Reading a nanobody interface with MraZ

The starting design is a 126-residue nanobody that sets its three binding loops, CDR1 to CDR3, against MraZ, a transcriptional regulator from Bacteroidota. All structures and outcomes here come from computation, and none has been measured.

Target sequence: MNYLIGTYECKIDVKGRVLIPSSLKKQMSSVLSKGFVLKRAVFQNCLELYPINEWEELIKRVNSLNRFKKKNNDFIRRFTAGVKFIEVDNNNRILIPKDLIEFSHIKRDIVFSSSVNIIEIWDKDKYENAIVDSREDFAKLAEEVMGDDNE

Starting design: EVQLVESGGGVVQPGGSLRLSCAASGFRLRIFPTYWYRQAAGIERELIASILILGNIYYVDSVKGRFTISRDNSENTMYLQMNSLRAEDTGLYYCARSDDLSEDKLPPPASEIDYWGQGTLVTVSS

Computed backbone of the complex, before any changes:
Amino acid sequence: MNYLIGTYECKIDVKGRVLIPSSLKKQMSSVLSKGFVLKRAVFQNCLELYPINEWEELIKRVNSLNRFKKKNNDFIRRFTAGVKFIEVDNNNRILIPKDLIEFSHIKRDIVFSSSVNIIEIWDKDKYENAIVDSREDFAKLAEEVMGDDNE
Amino acid sequence: EVQLVESGGGVVQPGGSLRLSCAASGFRLRIFPTYWYRQAAGIERELIASILILGNIYYVDSVKGRFTISRDNSENTMYLQMNSLRAEDTGLYYCARSDDLSEDKLPPPASEIDYWGQGTLVTVSS
């Protein structure tokens, strides 16, 4: 599985269950039954949903860090905080644990946003605010990457 | 289907050794924290040892220095080497998998374990 495409609005129920958008289900059909890992994002108050094969690749990289360095151990502790394996139920829903709902500030309306090979799960209001910041950051980054060095 | 199958239990004299195996199917051991629990007659299952996804290993004090947990990712099998066995080590030994992948907390209580094996009996008798 390579790139995922699209941004989708959904609702979370009172128990923390969310129906996977049908378009993402189609895009992920080959991995859907194998399960996912749900974790906190490092730089944003959103969640990351990894197909299990993508998670295994990420863990290989994290496992290569030098454990004798204190900051690598501190990173690992934060990186793994609240990480859960989850499966899609027979009604094509996932359960988001309460501690992850609290971290992400999810109320009722959520956004599934494709990010290369994983999915980000956001509170809708937080997502809309992040889009404003992301456009500003991207414009600045685009000027730095594609600017004077390529004259 | 997720399955955990323990083997290697038996009857042994005090001071002896046993090696327990836990063959996993339906998932890869290297990406899930896995545990050994034991249950003596009349008590709840107690944690013995754990091996987490990044290789961190924990033992309960009563077995530390005597038991060694290990994992062979190529065989998808977890092991518990038990040395210097005592009568109080008698019980059913279970391997277990948790869907909580966190490395920053203590091993879960038995009520929070997501998958169990059937158990293998270890009897230490003189």

Numbering runs sequentially along each chain, with no antibody scheme, and every replacement is in the binder. In CDR1, Arg30 and Ile31 meet the target helix around Glu56, while Phe32 rests on target Phe85. In CDR2, Ile53 and Leu54 lie against target Ile59. CDR3 follows a target strand, with Asp99 and Leu101 forming backbone hydrogen bonds to target Phe85 and Val83, respectively.

Binder Asp104 rests against target Ala81. What does the longer acid of Asp104→Glu do?

Result: Predicted binding is unchanged, and the starting sequence remains the working design. Glu104 finds no stable partner, which suggests that the Ala81 contact contributes little.

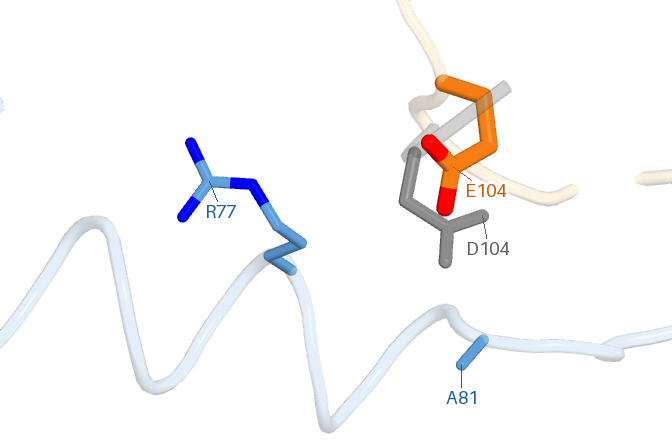
Asp104→Glu is shown near target Arg77 and Ala81, with the old side chain gray, the new one orange and target residues blue. Each close-up shows one of several predicted models, with close polar atoms joined by dashes; the text goes by what most predictions agree on, which may be fewer bonds.

Binder Arg30 forms a salt bridge with target Glu56 but also lies against positively charged target Lys60, and Asp104 still touches target Ala81. How does Arg30→Lys + Asp104→Glu fare?

Result: This candidate outperforms in silico and becomes the working design. Neither new residue holds a lasting contact. Since Glu104 alone makes no difference, Lys30 is the likely contributor, perhaps by easing repulsion from Lys60.

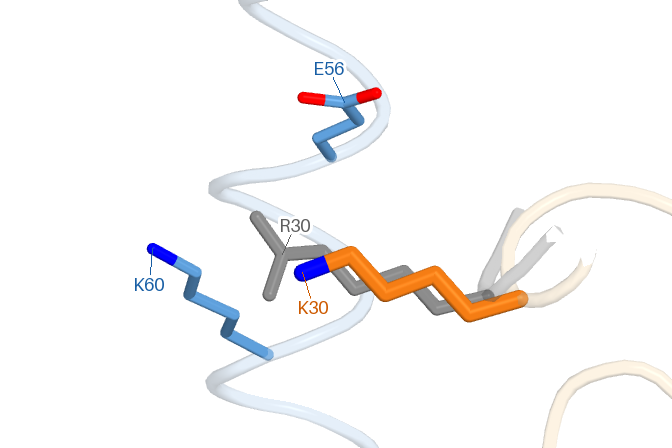
Arg30→Lys is shown with target Glu56 and Lys60.

Binder Ser102 now grazes the target from Thr80 to Val83, and Lys105 has no regular partner. What follows from Ser102→Val + Lys105→Glu?

Result: Predicted binding is unchanged, so neither replacement is kept. Val102 brushes target Thr80 and Gly82, and Glu105 stays free. A new hydrogen bond from binder Asn56 to target Arg67 brings no net benefit.

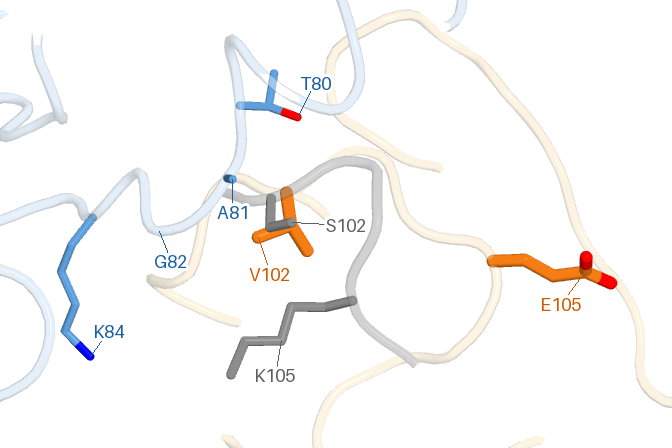
Ser102→Val + Lys105→Glu is shown with target Thr80, Ala81, Gly82 and Lys84.

Binder Ile31 sits against target Ile52 and Glu56, while Ser102 skims target Thr80 to Val83. What happens with Ile31→Leu + Ser102→Gly?

Result: Predicted binding is improved, and both replacements carry forward. Leu31 keeps the same partners, Gly102 lightly touches target Thr80 and Val83, and binder Lys30 gains a salt bridge to target Glu56. Leucine may fit the helix better, or glycine may let CDR3 turn more easily; their effects cannot be separated.

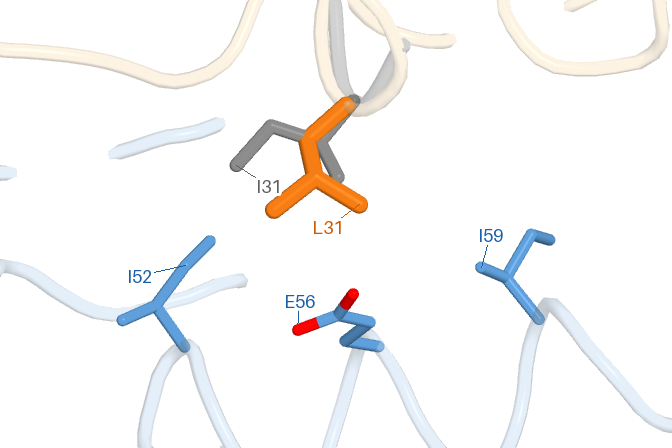
Ile31→Leu is shown with target Ile52, Glu56 and Ile59.

Binder Asp99 lies along target Phe85, and Leu101 nestles among target Val37, Val83 and Phe85. How does Asp99→Leu + Leu101→Val compare?

Result: Predicted binding is sharply reduced, and the working design stands. Both backbone bonds survive, but Val101 touches target Val83 and Lys84 without reaching Val37 or Phe85. Binder Leu54 and Glu103 also lose hydrogen bonds. The shorter valine may underfill the hydrophobic patch, though Leu99 could share the cost.

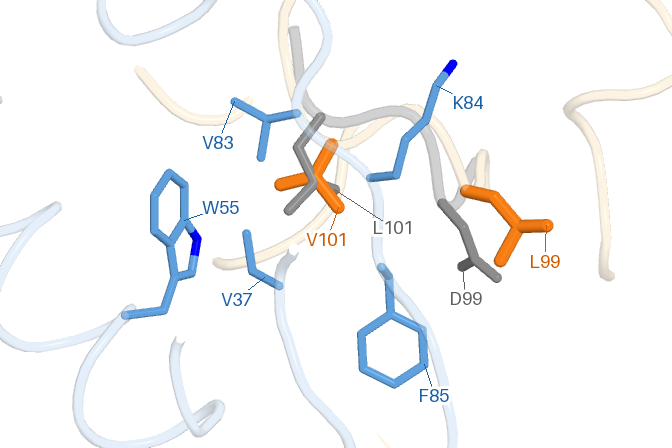
Asp99→Leu + Leu101→Val is shown with target Val37, Trp55, Val83, Lys84 and Phe85.

Binder Leu31 contacts target Ile52 and Glu56, and Leu101 covers the target patch of Val37, Val83 and Phe85. What comes of Leu31→Arg + Leu101→Met?

Result: The candidate underperforms by a wide margin in silico and is dropped. Both positions retain their partners, and Arg31 gains a salt bridge to target Glu56 as binder Arg28 loses its own. One bridge may simply displace another, but the contacts do not explain so large a loss.

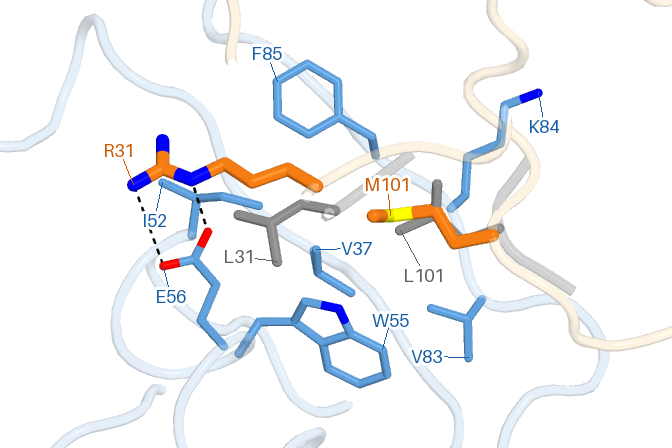
Leu31→Arg + Leu101→Met is shown with target residues including Val37, Ile52, Glu56 and Phe85.

Binder Asp99 pairs its backbone with target Phe85, whereas Ala110 has no stable target contact. What is the effect of Asp99→Asn + Ala110→Pro?

Result: Predicted binding is improved, making this the working design. Asn99 preserves the Phe85 contacts and Pro110 adds none, so the cause is not evident. Removing a charge beside the aromatic ring might help, as might stiffening the loop with proline.

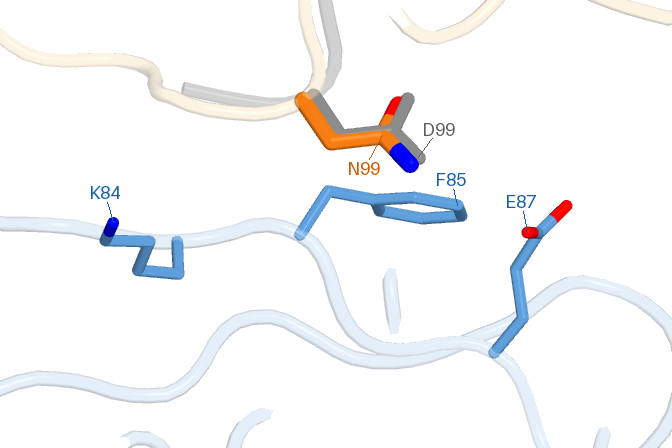
Asp99→Asn is shown with target Lys84, Phe85 and Glu87.

Binder Leu31 still meets target Ile52 and Glu56, and Leu101 the hydrophobic patch. Where does Leu31→Thr + Leu101→Lys lead?

Result: Predicted binding is greatly reduced, and the pair is discarded. The candidate cannot be placed reliably on the target, so its contacts are unknown. Polar and charged groups are plausibly poor substitutes for leucine against nonpolar surfaces.

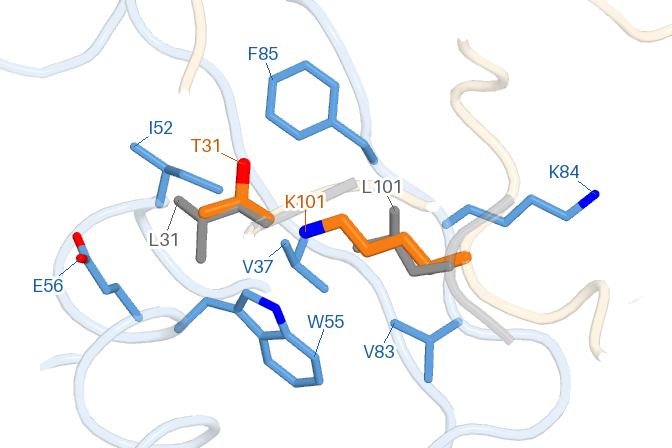
Leu31→Thr + Leu101→Lys is laid onto the earlier design's pose, near target Val37, Ile52, Glu56 and Phe85.

Binder Asp100 makes only glancing contact with target Val83 and Lys84. Does removing its charge through Asp100→Asn matter?

Result: The two designs perform about equally in silico, and Asp100 stays. Asn100 makes the same faint contacts, suggesting that the charge counts for little in this design.

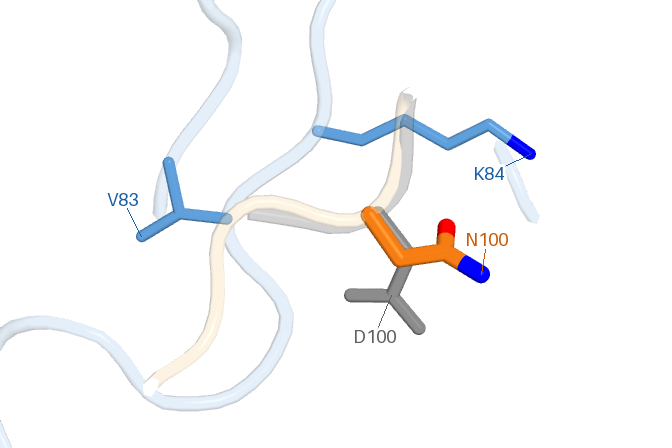
Asp100→Asn is shown with target Val83 and Lys84.

Binder Leu101 occupies the hydrophobic patch, while Glu103 leans on target Thr80 and hydrogen-bonds to it through its backbone. What does Leu101→Val + Glu103→Arg bring?

Result: Predicted binding is reduced, and neither replacement is adopted. Val101 touches target Trp55, Val83 and Phe85 but misses Val37, and Arg103 lets go of Thr80. Either loss could be responsible.

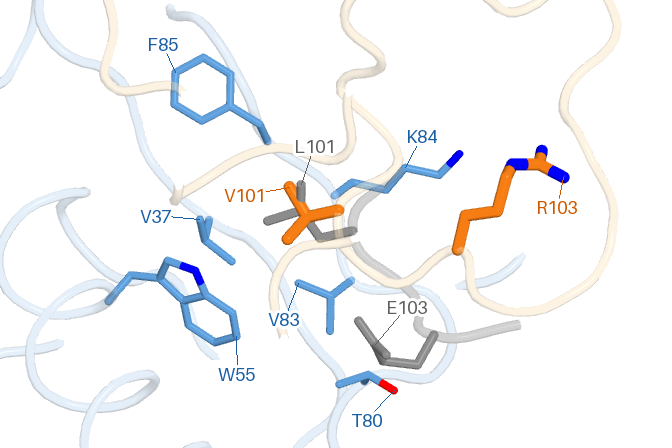
Leu101→Val + Glu103→Arg is shown with target residues including Val37, Trp55, Thr80 and Phe85.

Binder Leu54 touches target Ile59 and Asn63 and makes a backbone hydrogen bond to target Arg67, while Leu101 sits in its patch. How does Leu54→Arg + Leu101→Met perform?

Result: It underperforms heavily in silico and is set aside. Met101 keeps the patch contacts, but Arg54 trades Ile59 and Asn63 for target Ile76 and brings its positive charge near Arg67. Binder Ile53 and Glu103 lose their contacts too. Repulsion and looser packing are plausible causes, although methionine may contribute.

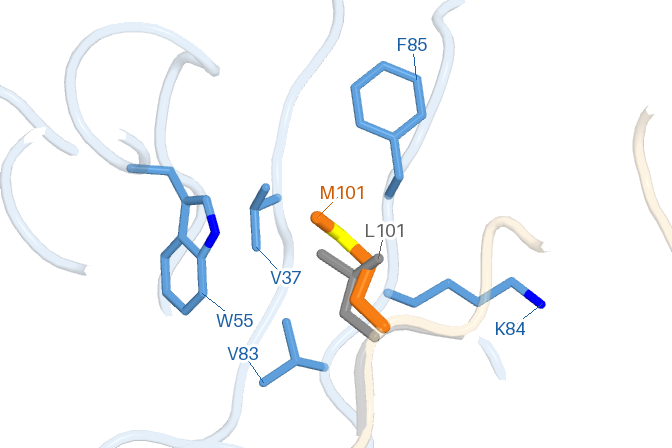
Leu101→Met is shown with target Val37, Trp55, Val83, Lys84 and Phe85.

With binder Leu101 on the hydrophobic patch and Glu103 on target Thr80, what happens after Leu101→Phe + Glu103→Gly?

Result: Predicted binding is reduced, leaving the working design in place. Phe101 keeps leucine's partners and adds target Trp55, but Gly103 only grazes Thr80, and binder Ile53 leaves target Ile59. The bulky ring may shift the fit, or the weakened Thr80 contact may outweigh any gain.

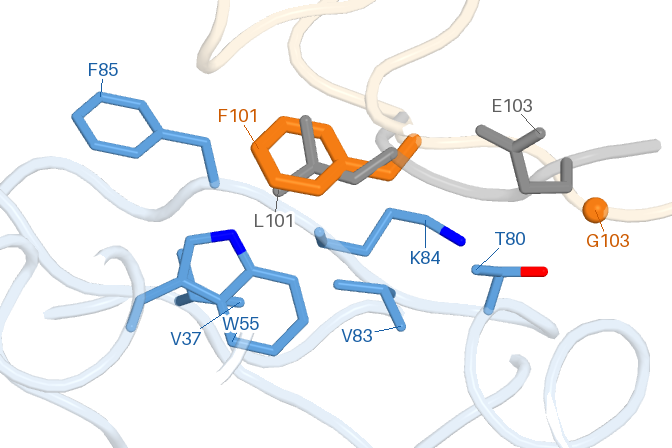
Leu101→Phe + Glu103→Gly is shown with target residues including Val37, Trp55, Thr80 and Phe85.

Binder Pro107 has no persistent contact with the target. What does Pro107→Arg do?

Result: The candidate outperforms in silico and becomes the working design. Arg107 has no stable partner either, but binder Glu104 gains a hydrogen bond to the backbone of target Gly82. The benefit is probably indirect, with the loop settling differently once proline is gone.

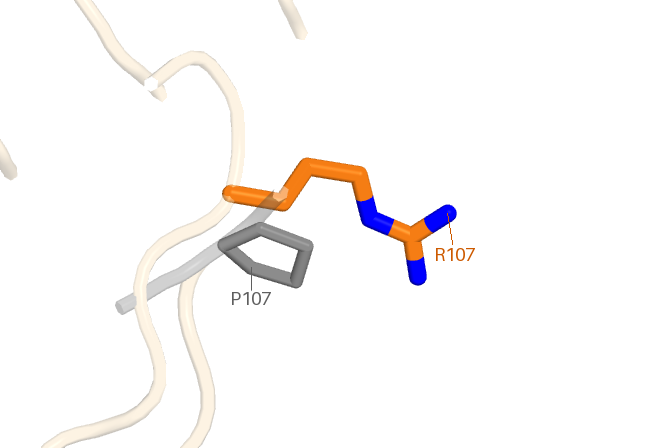
Pro107→Arg is shown, with no target residue near enough to draw.

Binder Asn99 pairs with target Phe85, and Gly102 brushes target Thr80 and Val83. How does Asn99→Leu + Gly102→Ser turn out?

Result: Predicted binding is reduced, so Asn99 and Gly102 remain. Leu99 holds the Phe85 contacts and Ser102 skims target Thr80 to Val83, while binder Glu104 exchanges its Gly82 bond for contact with target Arg77. A shift in the loop could explain the loss, and either replacement might cause it.

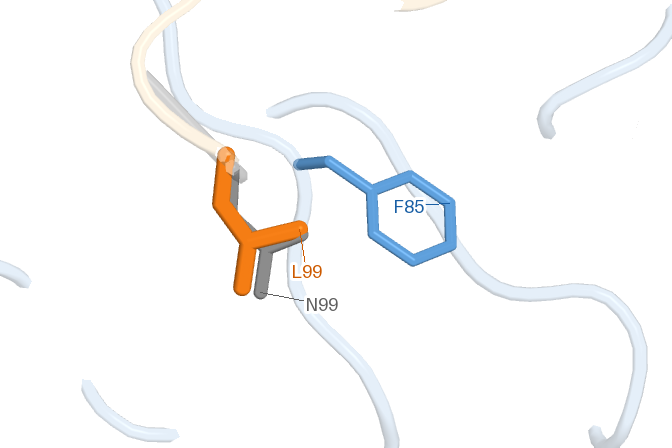
Asn99→Leu is shown with target Phe85.

Binder Asp100 now forms a salt bridge with target Lys84, next to Leu101 in the hydrophobic patch. What follows from Asp100→Glu + Leu101→Val?

Result: This pair underperforms in silico and is not kept. Glu100 preserves the bridge, but Val101 contacts only target Val83. Every valine tried here misses target Val37, which suggests that it lacks the needed reach.

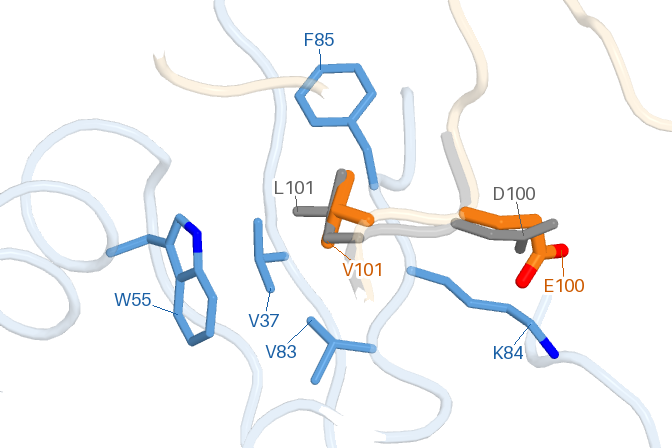
Asp100→Glu + Leu101→Val is shown with target Val37, Trp55, Val83, Lys84 and Phe85.

Binder Arg28 forms a salt bridge with target Glu56, and Leu54 rests on target Ile59 and Asn63. What is the effect of Arg28→Trp + Leu54→Val?

Result: Predicted binding is reduced, and the working design is retained. Trp28 finds no lasting partner, while Val54 touches target Ile59, Arg67 and Ile76 and makes a backbone bond to Arg67. The lost salt bridge is a likely cost, though the altered CDR2 fit may also matter.

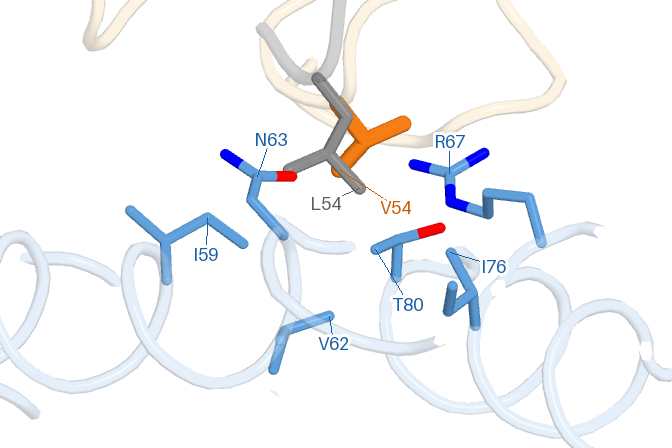
Leu54→Val is shown with target residues including Ile59, Asn63, Arg67 and Ile76.

The best design overall carries Arg30→Lys + Ile31→Leu + Asp99→Asn + Ser102→Gly + Asp104→Glu + Pro107→Arg + Ala110→Pro. It far outperforms the start in silico, and its interface is modelled with confidence.

Final design: EVQLVESGGGVVQPGGSLRLSCAASGFRLKLFPTYWYRQAAGIERELIASILILGNIYYVDSVKGRFTISRDNSENTMYLQMNSLRAEDTGLYYCARSNDLGEEKLRPPPSEIDYWGQGTLVTVSS

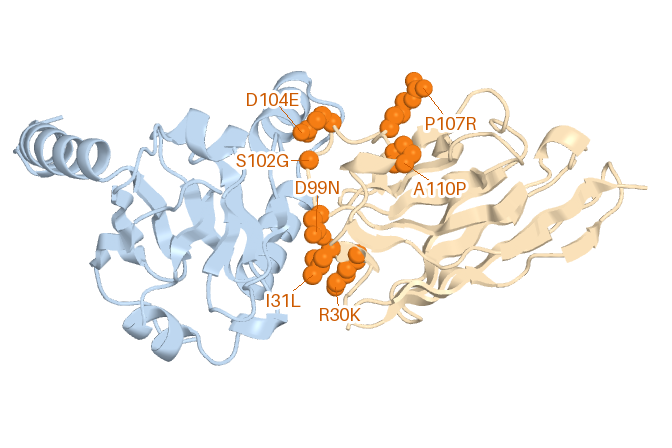
The whole final complex is shown with the target pale blue, the binder pale orange and side chains that differ from the start as orange spheres.

Against MraZ, the predictions favor a CDR3 that pairs its backbone with target Val83 and Phe85 and places Leu101 against those residues and Val37. Every candidate with valine, methionine, phenylalanine or lysine there underperforms in silico, although each carries a second replacement. Around this core, the favored design has neutral Asn99 and aromatic Phe32 on target Phe85, Glu103 on target Thr80, and hydrogen bonds from Glu104 and Tyr115 to target Gly82 and Glu87. Asp100 pairs with target Lys84, though its charge appears dispensable in an earlier design. Gly102, Arg107 and Pro110 may help by shaping the loop, and only Arg107 is shown to help as a single replacement.

Along the target helices, the predictions favor aliphatic side chains, with Leu31 on target Ile52 and with Ile53 and Leu54 on target Ile59, alongside positive Arg28 and Lys30 facing target Glu56. With the caution that paired replacements require, they argue against charged or polar side chains at binder positions 31, 54 and 101, against leucine at 99, and against giving up the Arg28 salt bridge or the contact with target Thr80.